The target is a TonB C-terminal domain-containing protein from Pseudomonas, and the sequence used here may be just one domain of it. The binding site is broad, taking in an exposed strand, neighbouring loops and the faces of several helices.

Target sequence: MEGTVRLAYQVDSRDGSISQVTIKRSDHVLFSDAVKAAIAKARFVPWQVAKGEPVQTDVVQDLVFRMDEQSRSVTLDAQADLMQMQCKLFNLYLAQYRQIRSTQPLWQMDSVAVGIGMLAQTSRAAPTLVQFEQAQQALEAALPSIEQRCAGLPDMLFINAWPQPLRDRALKPL

Starting design, a 63-residue minibinder: MVYVYNRLRPEDGEEDEGRSDPDFQILSVPPARRRARVDSRIEIRSSGIVRRYRMTMPIALPD

Every structure, contact and outcome below is computed by a structure prediction model, and no binding has been measured. Each trial mutates the binder and compares the result with the baseline, the best design so far.

## Trial 1: positions 27 and 31

The pair p.Leu27Phe and p.Pro31Leu is far inferior to the starting design by the score. In the binder's second strand, Leu27 rests against target Ala38, while the binder's loop residue Pro31 only grazes target Asp77. The variant cannot be placed on the target with confidence. A bulkier ring or a looser loop could be responsible.

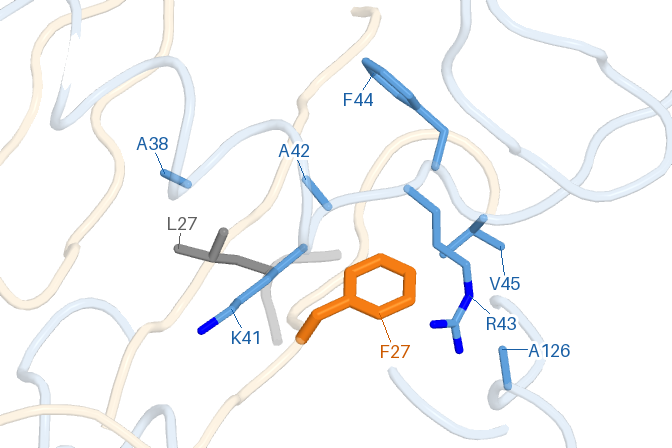
The p.Leu27Phe mutation overlaid on the baseline pose near target Ala38 and Phe44, with the old side chain gray, the new one orange and target residues blue. In every panel, a dashed line is a polar contact in that particular model; the text goes by what most predictions agree on, which may be fewer bonds.

## Trial 2: positions 8 and 35

Combining p.Leu8Glu with p.Arg35Lys is also far inferior by the score, and gives no reliable pose. Binder Leu8 lies in a loop against target Phe44, an oily surface ill suited to a carboxylate. Arg35, in the binder's third strand, hydrogen-bonds to target Thr75 and the backbone of Leu76. Lysine keeps the charge but offers fewer hydrogen-bond donors, so either change may be costly.

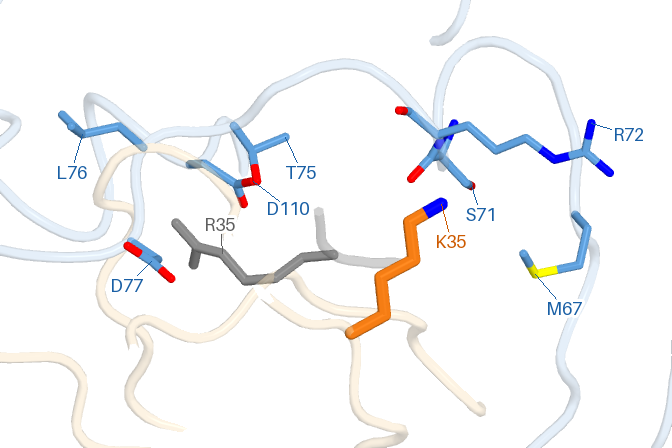
The p.Arg35Lys mutation overlaid on the baseline pose, beside target Thr75, Leu76 and Asp77.

## Trial 3: positions 25, 29 and 32

With p.Gln25Asp, p.Val29Lys and p.Ala32Tyr, the design is far inferior by the score. Binder Gln25, in the second strand, sits against target Phe44, and the two loop residues merely brush target Asp77 and Thr75. No dependable complex emerges. A negative charge beside the aromatic ring is a plausible culprit, though the loop mutations cannot be cleared.

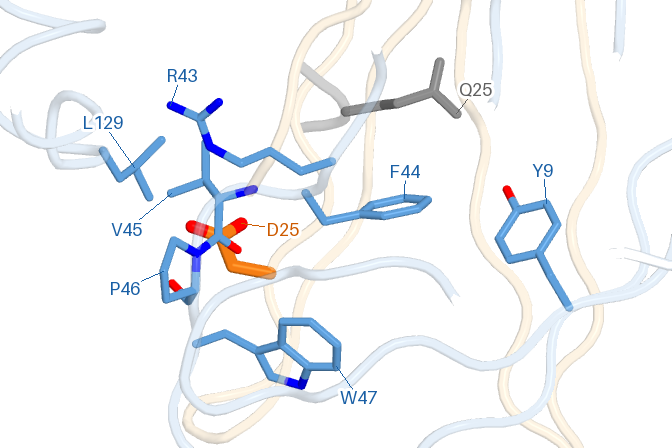
The p.Gln25Asp mutation overlaid on the baseline pose, near target Arg43, Phe44 and Val45.

## Trial 4: position 28

The single mutation p.Ser28Pro is superior by the score and becomes the baseline. Binder Ser28, at the end of the second strand, shares a backbone hydrogen bond with target Lys41. Proline gives up that bond but still leans on the lysine, and binder Tyr5 gains a hydrogen bond to the backbone of target Thr128. The rigid ring may help shape the strand's exit into the following loop.

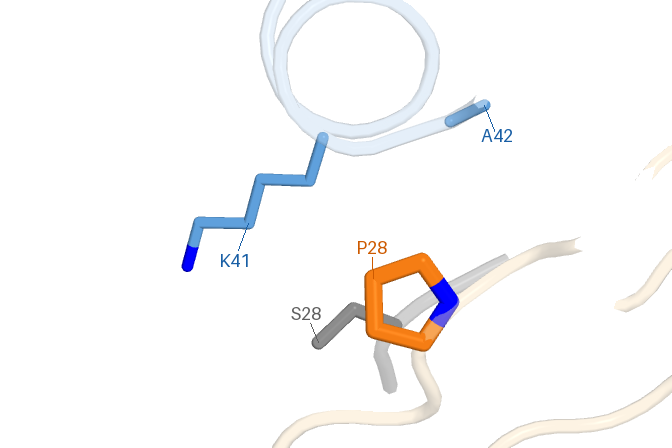
The p.Ser28Pro mutation next to target Lys41 and Ala42.

## Trial 5: position 59

By the score, p.Ile59Tyr is far inferior to the new baseline. Ile59, in the binder's fourth strand, fits against target Ala34 and Phe65, and with tyrosine the model finds no trustworthy pose. Since this is the only change, the position clearly matters. The space between the target's helix and strand probably suits a compact hydrophobic group better than a long ring with a polar tip.

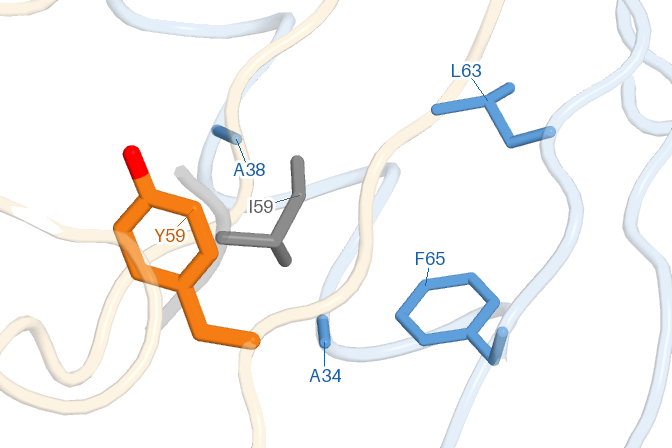
The p.Ile59Tyr mutation overlaid on the baseline pose, among target Ala34, Ala38, Leu63 and Phe65.

## Trial 6: positions 33 and 41

Together, p.Arg33Ile and p.Arg41Lys are level with the baseline by the score, and are not kept. The binder's loop residue Arg33 hardly reaches target Thr75, and isoleucine makes no lasting contact. In the third strand, binder Lys41 keeps the backbone hydrogen bond that arginine makes with target Asp62. A few hydrogen bonds disappear elsewhere, but neither arginine side chain appears essential.

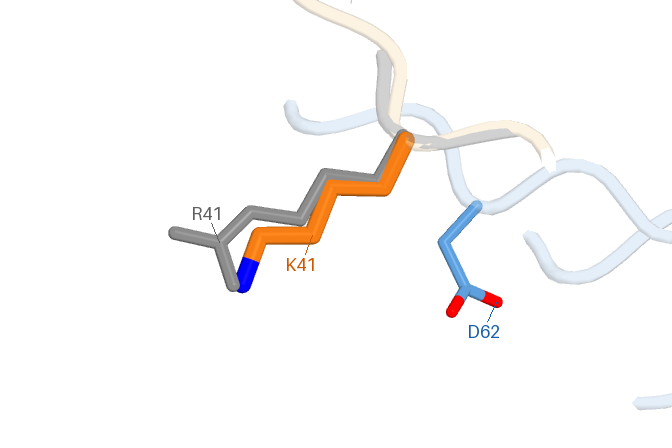
The p.Arg41Lys mutation opposite target Asp62.

## Trial 7: positions 25, 58 and 60

A variant carrying p.Gln25Leu, p.Pro58Asn and p.Ala60His is superior by the score, and all three mutations go forward. Binder Leu25 meets target Phe44 as glutamine did, now with a wholly nonpolar side chain. In the fourth strand, binder Asn58 hydrogen-bonds to target Asp110, where proline had no stable partner. Binder His60, like the alanine before it, only skims target Ala34. The first two changes offer the likeliest explanations, but neither is tested alone.

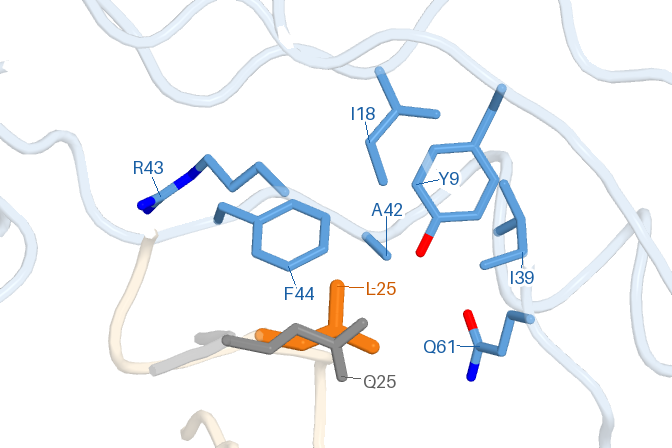
The p.Gln25Leu mutation beside target Ala42, Arg43 and Phe44.

## Trial 8: positions 32 and 38

Adding p.Ala32Glu and p.Val38Trp leaves the design far inferior by the score. Binder position 32 has no persistent target contact with either side chain. In the third strand, binder Val38 sits on target Leu63 and Phe65, and tryptophan extends that reach to target Val5, Phe31, Val35 and Val64. However, binder Ile59 loses its contact with target Phe65. The large ring may crowd a patch that two smaller side chains share well.

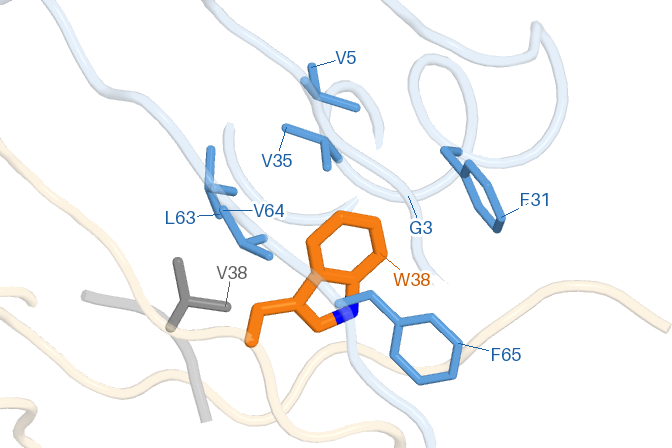
The p.Val38Trp mutation among target Phe31, Val35, Leu63 and Phe65.

## Trial 9: positions 44, 45 and 46

The consecutive mutations p.Ile44Tyr, p.Arg45Asn and p.Ser46Lys are inferior by the score. All lie in the binder's third strand. Tyr44 keeps isoleucine's contact with target Thr57 and adds hydrogen bonds to it and to target Trp47. Binder Asn45 preserves the backbone pairing with target Asp58, and binder Lys46 turns a hydrogen bond with target Glu53 into a salt bridge. These contacts look favorable and do not explain the decline.

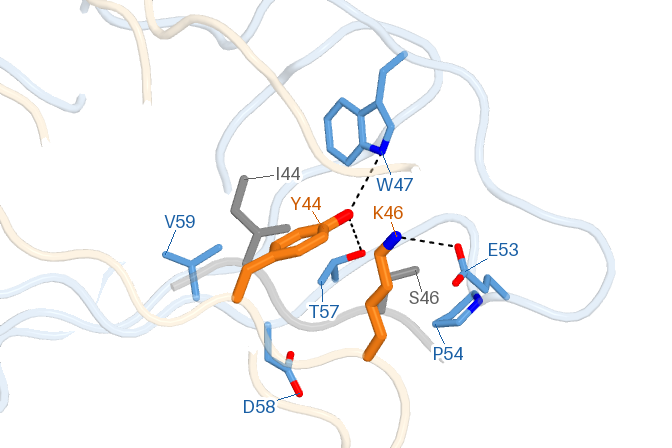
The p.Ile44Tyr and p.Ser46Lys mutations near target Trp47, Glu53 and Thr57.

## Trial 10: positions 27, 28 and 43

Taken together, p.Leu27Met, p.Pro28Met and p.Glu43Ser are inferior by the score. The pose shifts: binder residue 27 moves from target Ala38 and Ala42 to Phe44, and binder residue 28 leaves target Lys41 to pair with Arg43. Binder Ile26 now pairs with target Val45, suggesting that the second strand has slipped by two residues. The binder's Ser20 loses its hold on target Trp47 and Val49, while its Ser43 retains the backbone bond to target Val60.

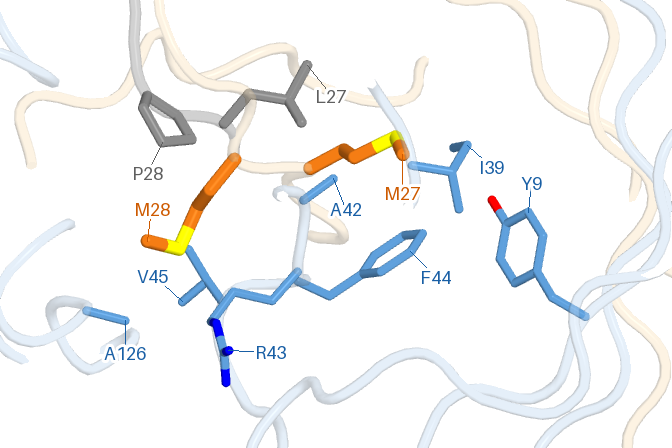
The p.Pro28Met and p.Leu27Met mutations near target Arg43, Phe44 and Val45, with the old binder overlaid on the new pose.

## Trial 11: positions 43, 44 and 45

The combination of p.Glu43Pro, p.Ile44Leu and p.Arg45Asn is far inferior by the score, with no credible pose. In the baseline, binder Glu43 and Arg45 pair through their backbones with target Val60 and Asp58, and binder Ile44 touches target Thr57. Proline lacks an amide hydrogen, so it could break this ladder of hydrogen bonds. That makes it the leading suspect, although it is not isolated here.

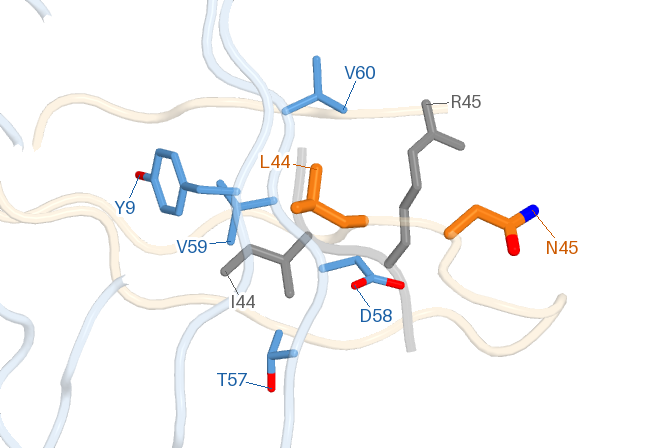
The p.Ile44Leu and p.Arg45Asn mutations overlaid on the baseline pose, along target Thr57, Asp58 and Val59.

## Trial 12: positions 9 and 24

With p.Arg9Glu and p.Phe24Tyr, the design is superior by the score and takes over as the baseline. In a binder loop, Glu9 hydrogen-bonds to target Gln108, which arginine scarcely reached. In the second strand, binder Tyr24 keeps phenylalanine's backbone bond to target Val45 and its packing against Val45, Leu129 and Phe132. Binder Tyr5 also gains a hydrogen bond to the backbone of target Leu129. The benefit may come from adding polar contacts while preserving the aromatic ones.

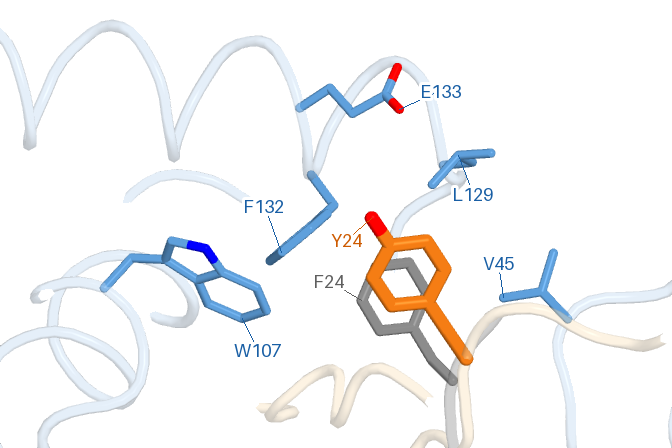
The p.Phe24Tyr mutation against target Val45, Leu129 and Phe132.

## Trial 13: positions 5, 44 and 46

By the score, the set p.Tyr5Trp, p.Ile44His and p.Ser46Lys is inferior. Tyr5, in the binder's first strand, hydrogen-bonds to the backbone of target Pro127, Thr128 and Leu129. Tryptophan covers much the same surface but makes none of those bonds. Binder His44 gains a hydrogen bond to target Thr57, and binder Lys46 again forms a salt bridge with target Glu53. Losing the tyrosine hydroxyl may matter, though the changes at 44 and 46 resemble those that accompanied the decline in trial 9.

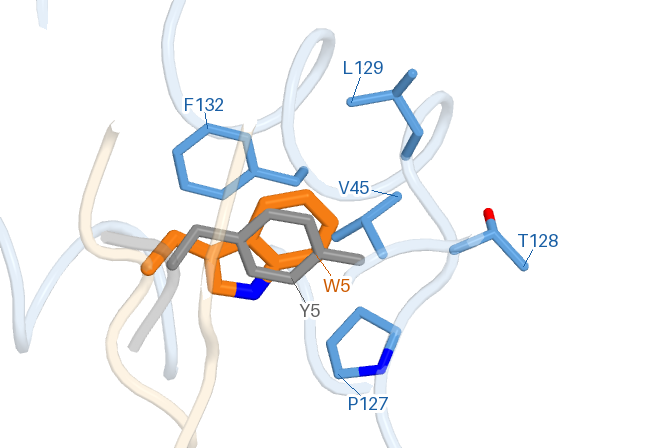
The p.Tyr5Trp mutation beside target Pro127, Thr128, Leu129 and Phe132.

## Trial 14: positions 47 and 61

Two loop mutations, p.Ser47Asn and p.Leu61Tyr, prove inferior by the score. Binder Ser47 hydrogen-bonds to target Glu53, whereas asparagine only glances off it. Binder Leu61 nestles against target Phe31, Phe65 and Met67, but tyrosine keeps only Phe65 and picks up Leu30. Both the lost bond and the altered hydrophobic fit could contribute.

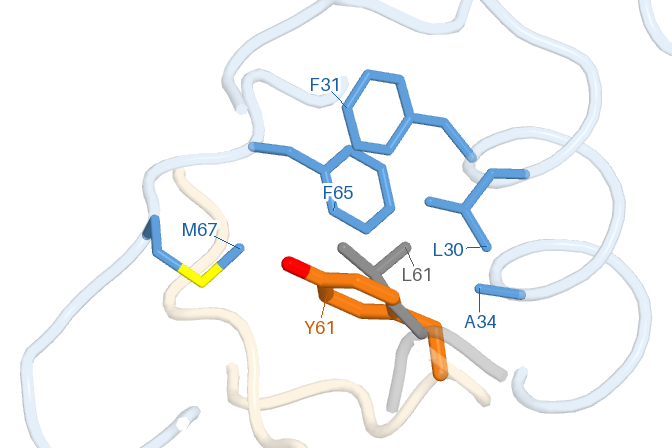
The p.Leu61Tyr mutation among target Leu30, Phe31, Phe65 and Met67.

## Trial 15: positions 24, 34 and 43

Introducing p.Tyr24Leu, p.Arg34Leu and p.Glu43Asp makes the design far inferior by the score, and its placement becomes uncertain. Leucine may be too small to span target Val45, Leu129 and Phe132 as binder Tyr24 does. The binder's loop residue Arg34 has only a fleeting contact with target Leu30. At binder position 43, aspartate generally suits a strand less well than glutamate, which could weaken the pairing with target Val60.

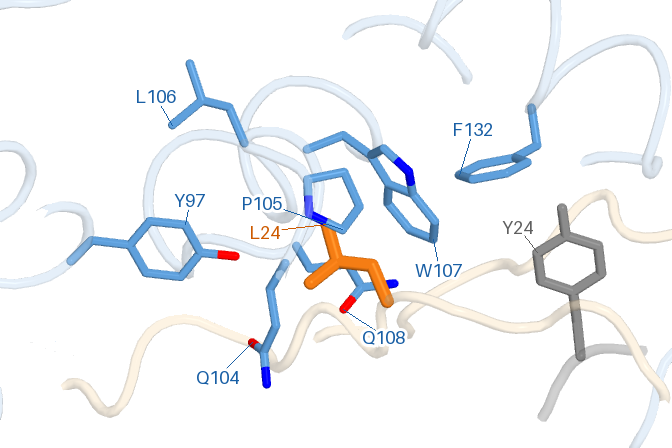
The p.Tyr24Leu mutation overlaid on the baseline pose, near target Trp107 and Phe132.

## Trial 16: positions 21 and 26

The pairing of p.Asp21His with p.Ile26Phe is far inferior by the score. Binder loop position 21 stays marginal to target Trp47. In the second strand, binder Phe26 keeps the backbone bond to target Arg43 and spreads its packing from Val45 to Arg43, Phe44 and Ala126. Meanwhile, binder Tyr24 loses target Phe132, and binder Tyr5 loses its bond to target Leu129. The extra bulk may disturb these neighbours.

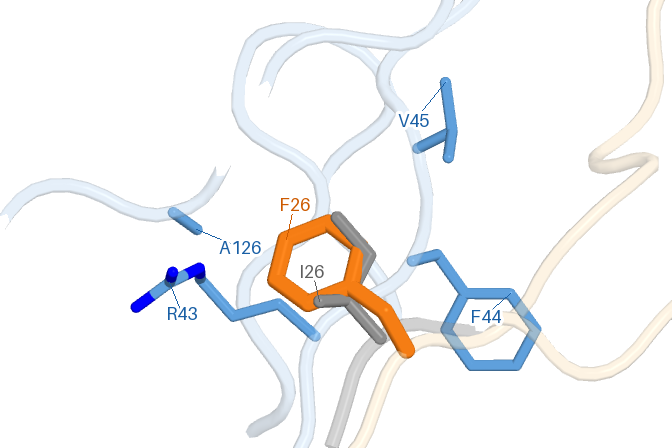
The p.Ile26Phe mutation against target Arg43, Phe44, Val45 and Ala126.

## What this target wants

The best design comes from trial 12 and carries p.Arg9Glu, p.Phe24Tyr, p.Gln25Leu, p.Ser28Pro, p.Pro58Asn and p.Ala60His. It is far superior to the start by the score, and its interface is predicted with confidence.

Final design: MVYVYNRLEPEDGEEDEGRSDPDYLILPVPPARRRARVDSRIEIRSSGIVRRYRMTMNIHLPD

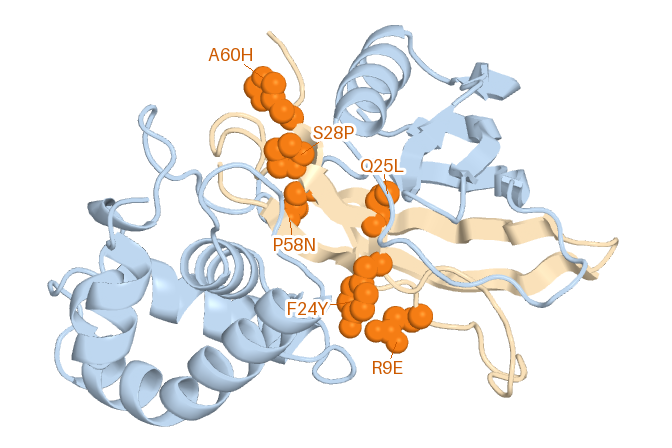
The final complex, with the target pale blue, the binder pale orange and the side chains that differ from the start shown as orange spheres.

The predictions favor a binder that pairs its backbone with two stretches of the target. Binder residues 24 and 26 meet target Val45 and Arg43, while binder residues 39, 41, 43 and 45 run alongside target Val64, Asp62, Val60 and Asp58. Strand-friendly residues suit these positions, and proline appears useful at binder position 28 but risky at 43.

Around target Val45, Leu129 and Phe132, the model favors aromatic rings at binder positions 5 and 24, with the Tyr5 hydroxyl available to the target backbone. It prefers leucine at binder positions 8 and 25 against target Phe44, and the medium-sized binder residues Val38, Ile59 and Leu61 around target Phe65. Polar support comes from binder Glu9 at target Gln108, binder Arg35 and Asn58 at target Asp110, and binder Ser46 and Ser47 at target Glu53.

The predictions argue against acidic side chains beside target Phe44, and against aromatic replacements at binder positions 26, 27, 38, 59 and 61. Of these, only position 59 is tested alone. Here, a side chain that touches more of the target often comes with a poorer design, so the fit of its neighbours deserves as much attention as its own contacts.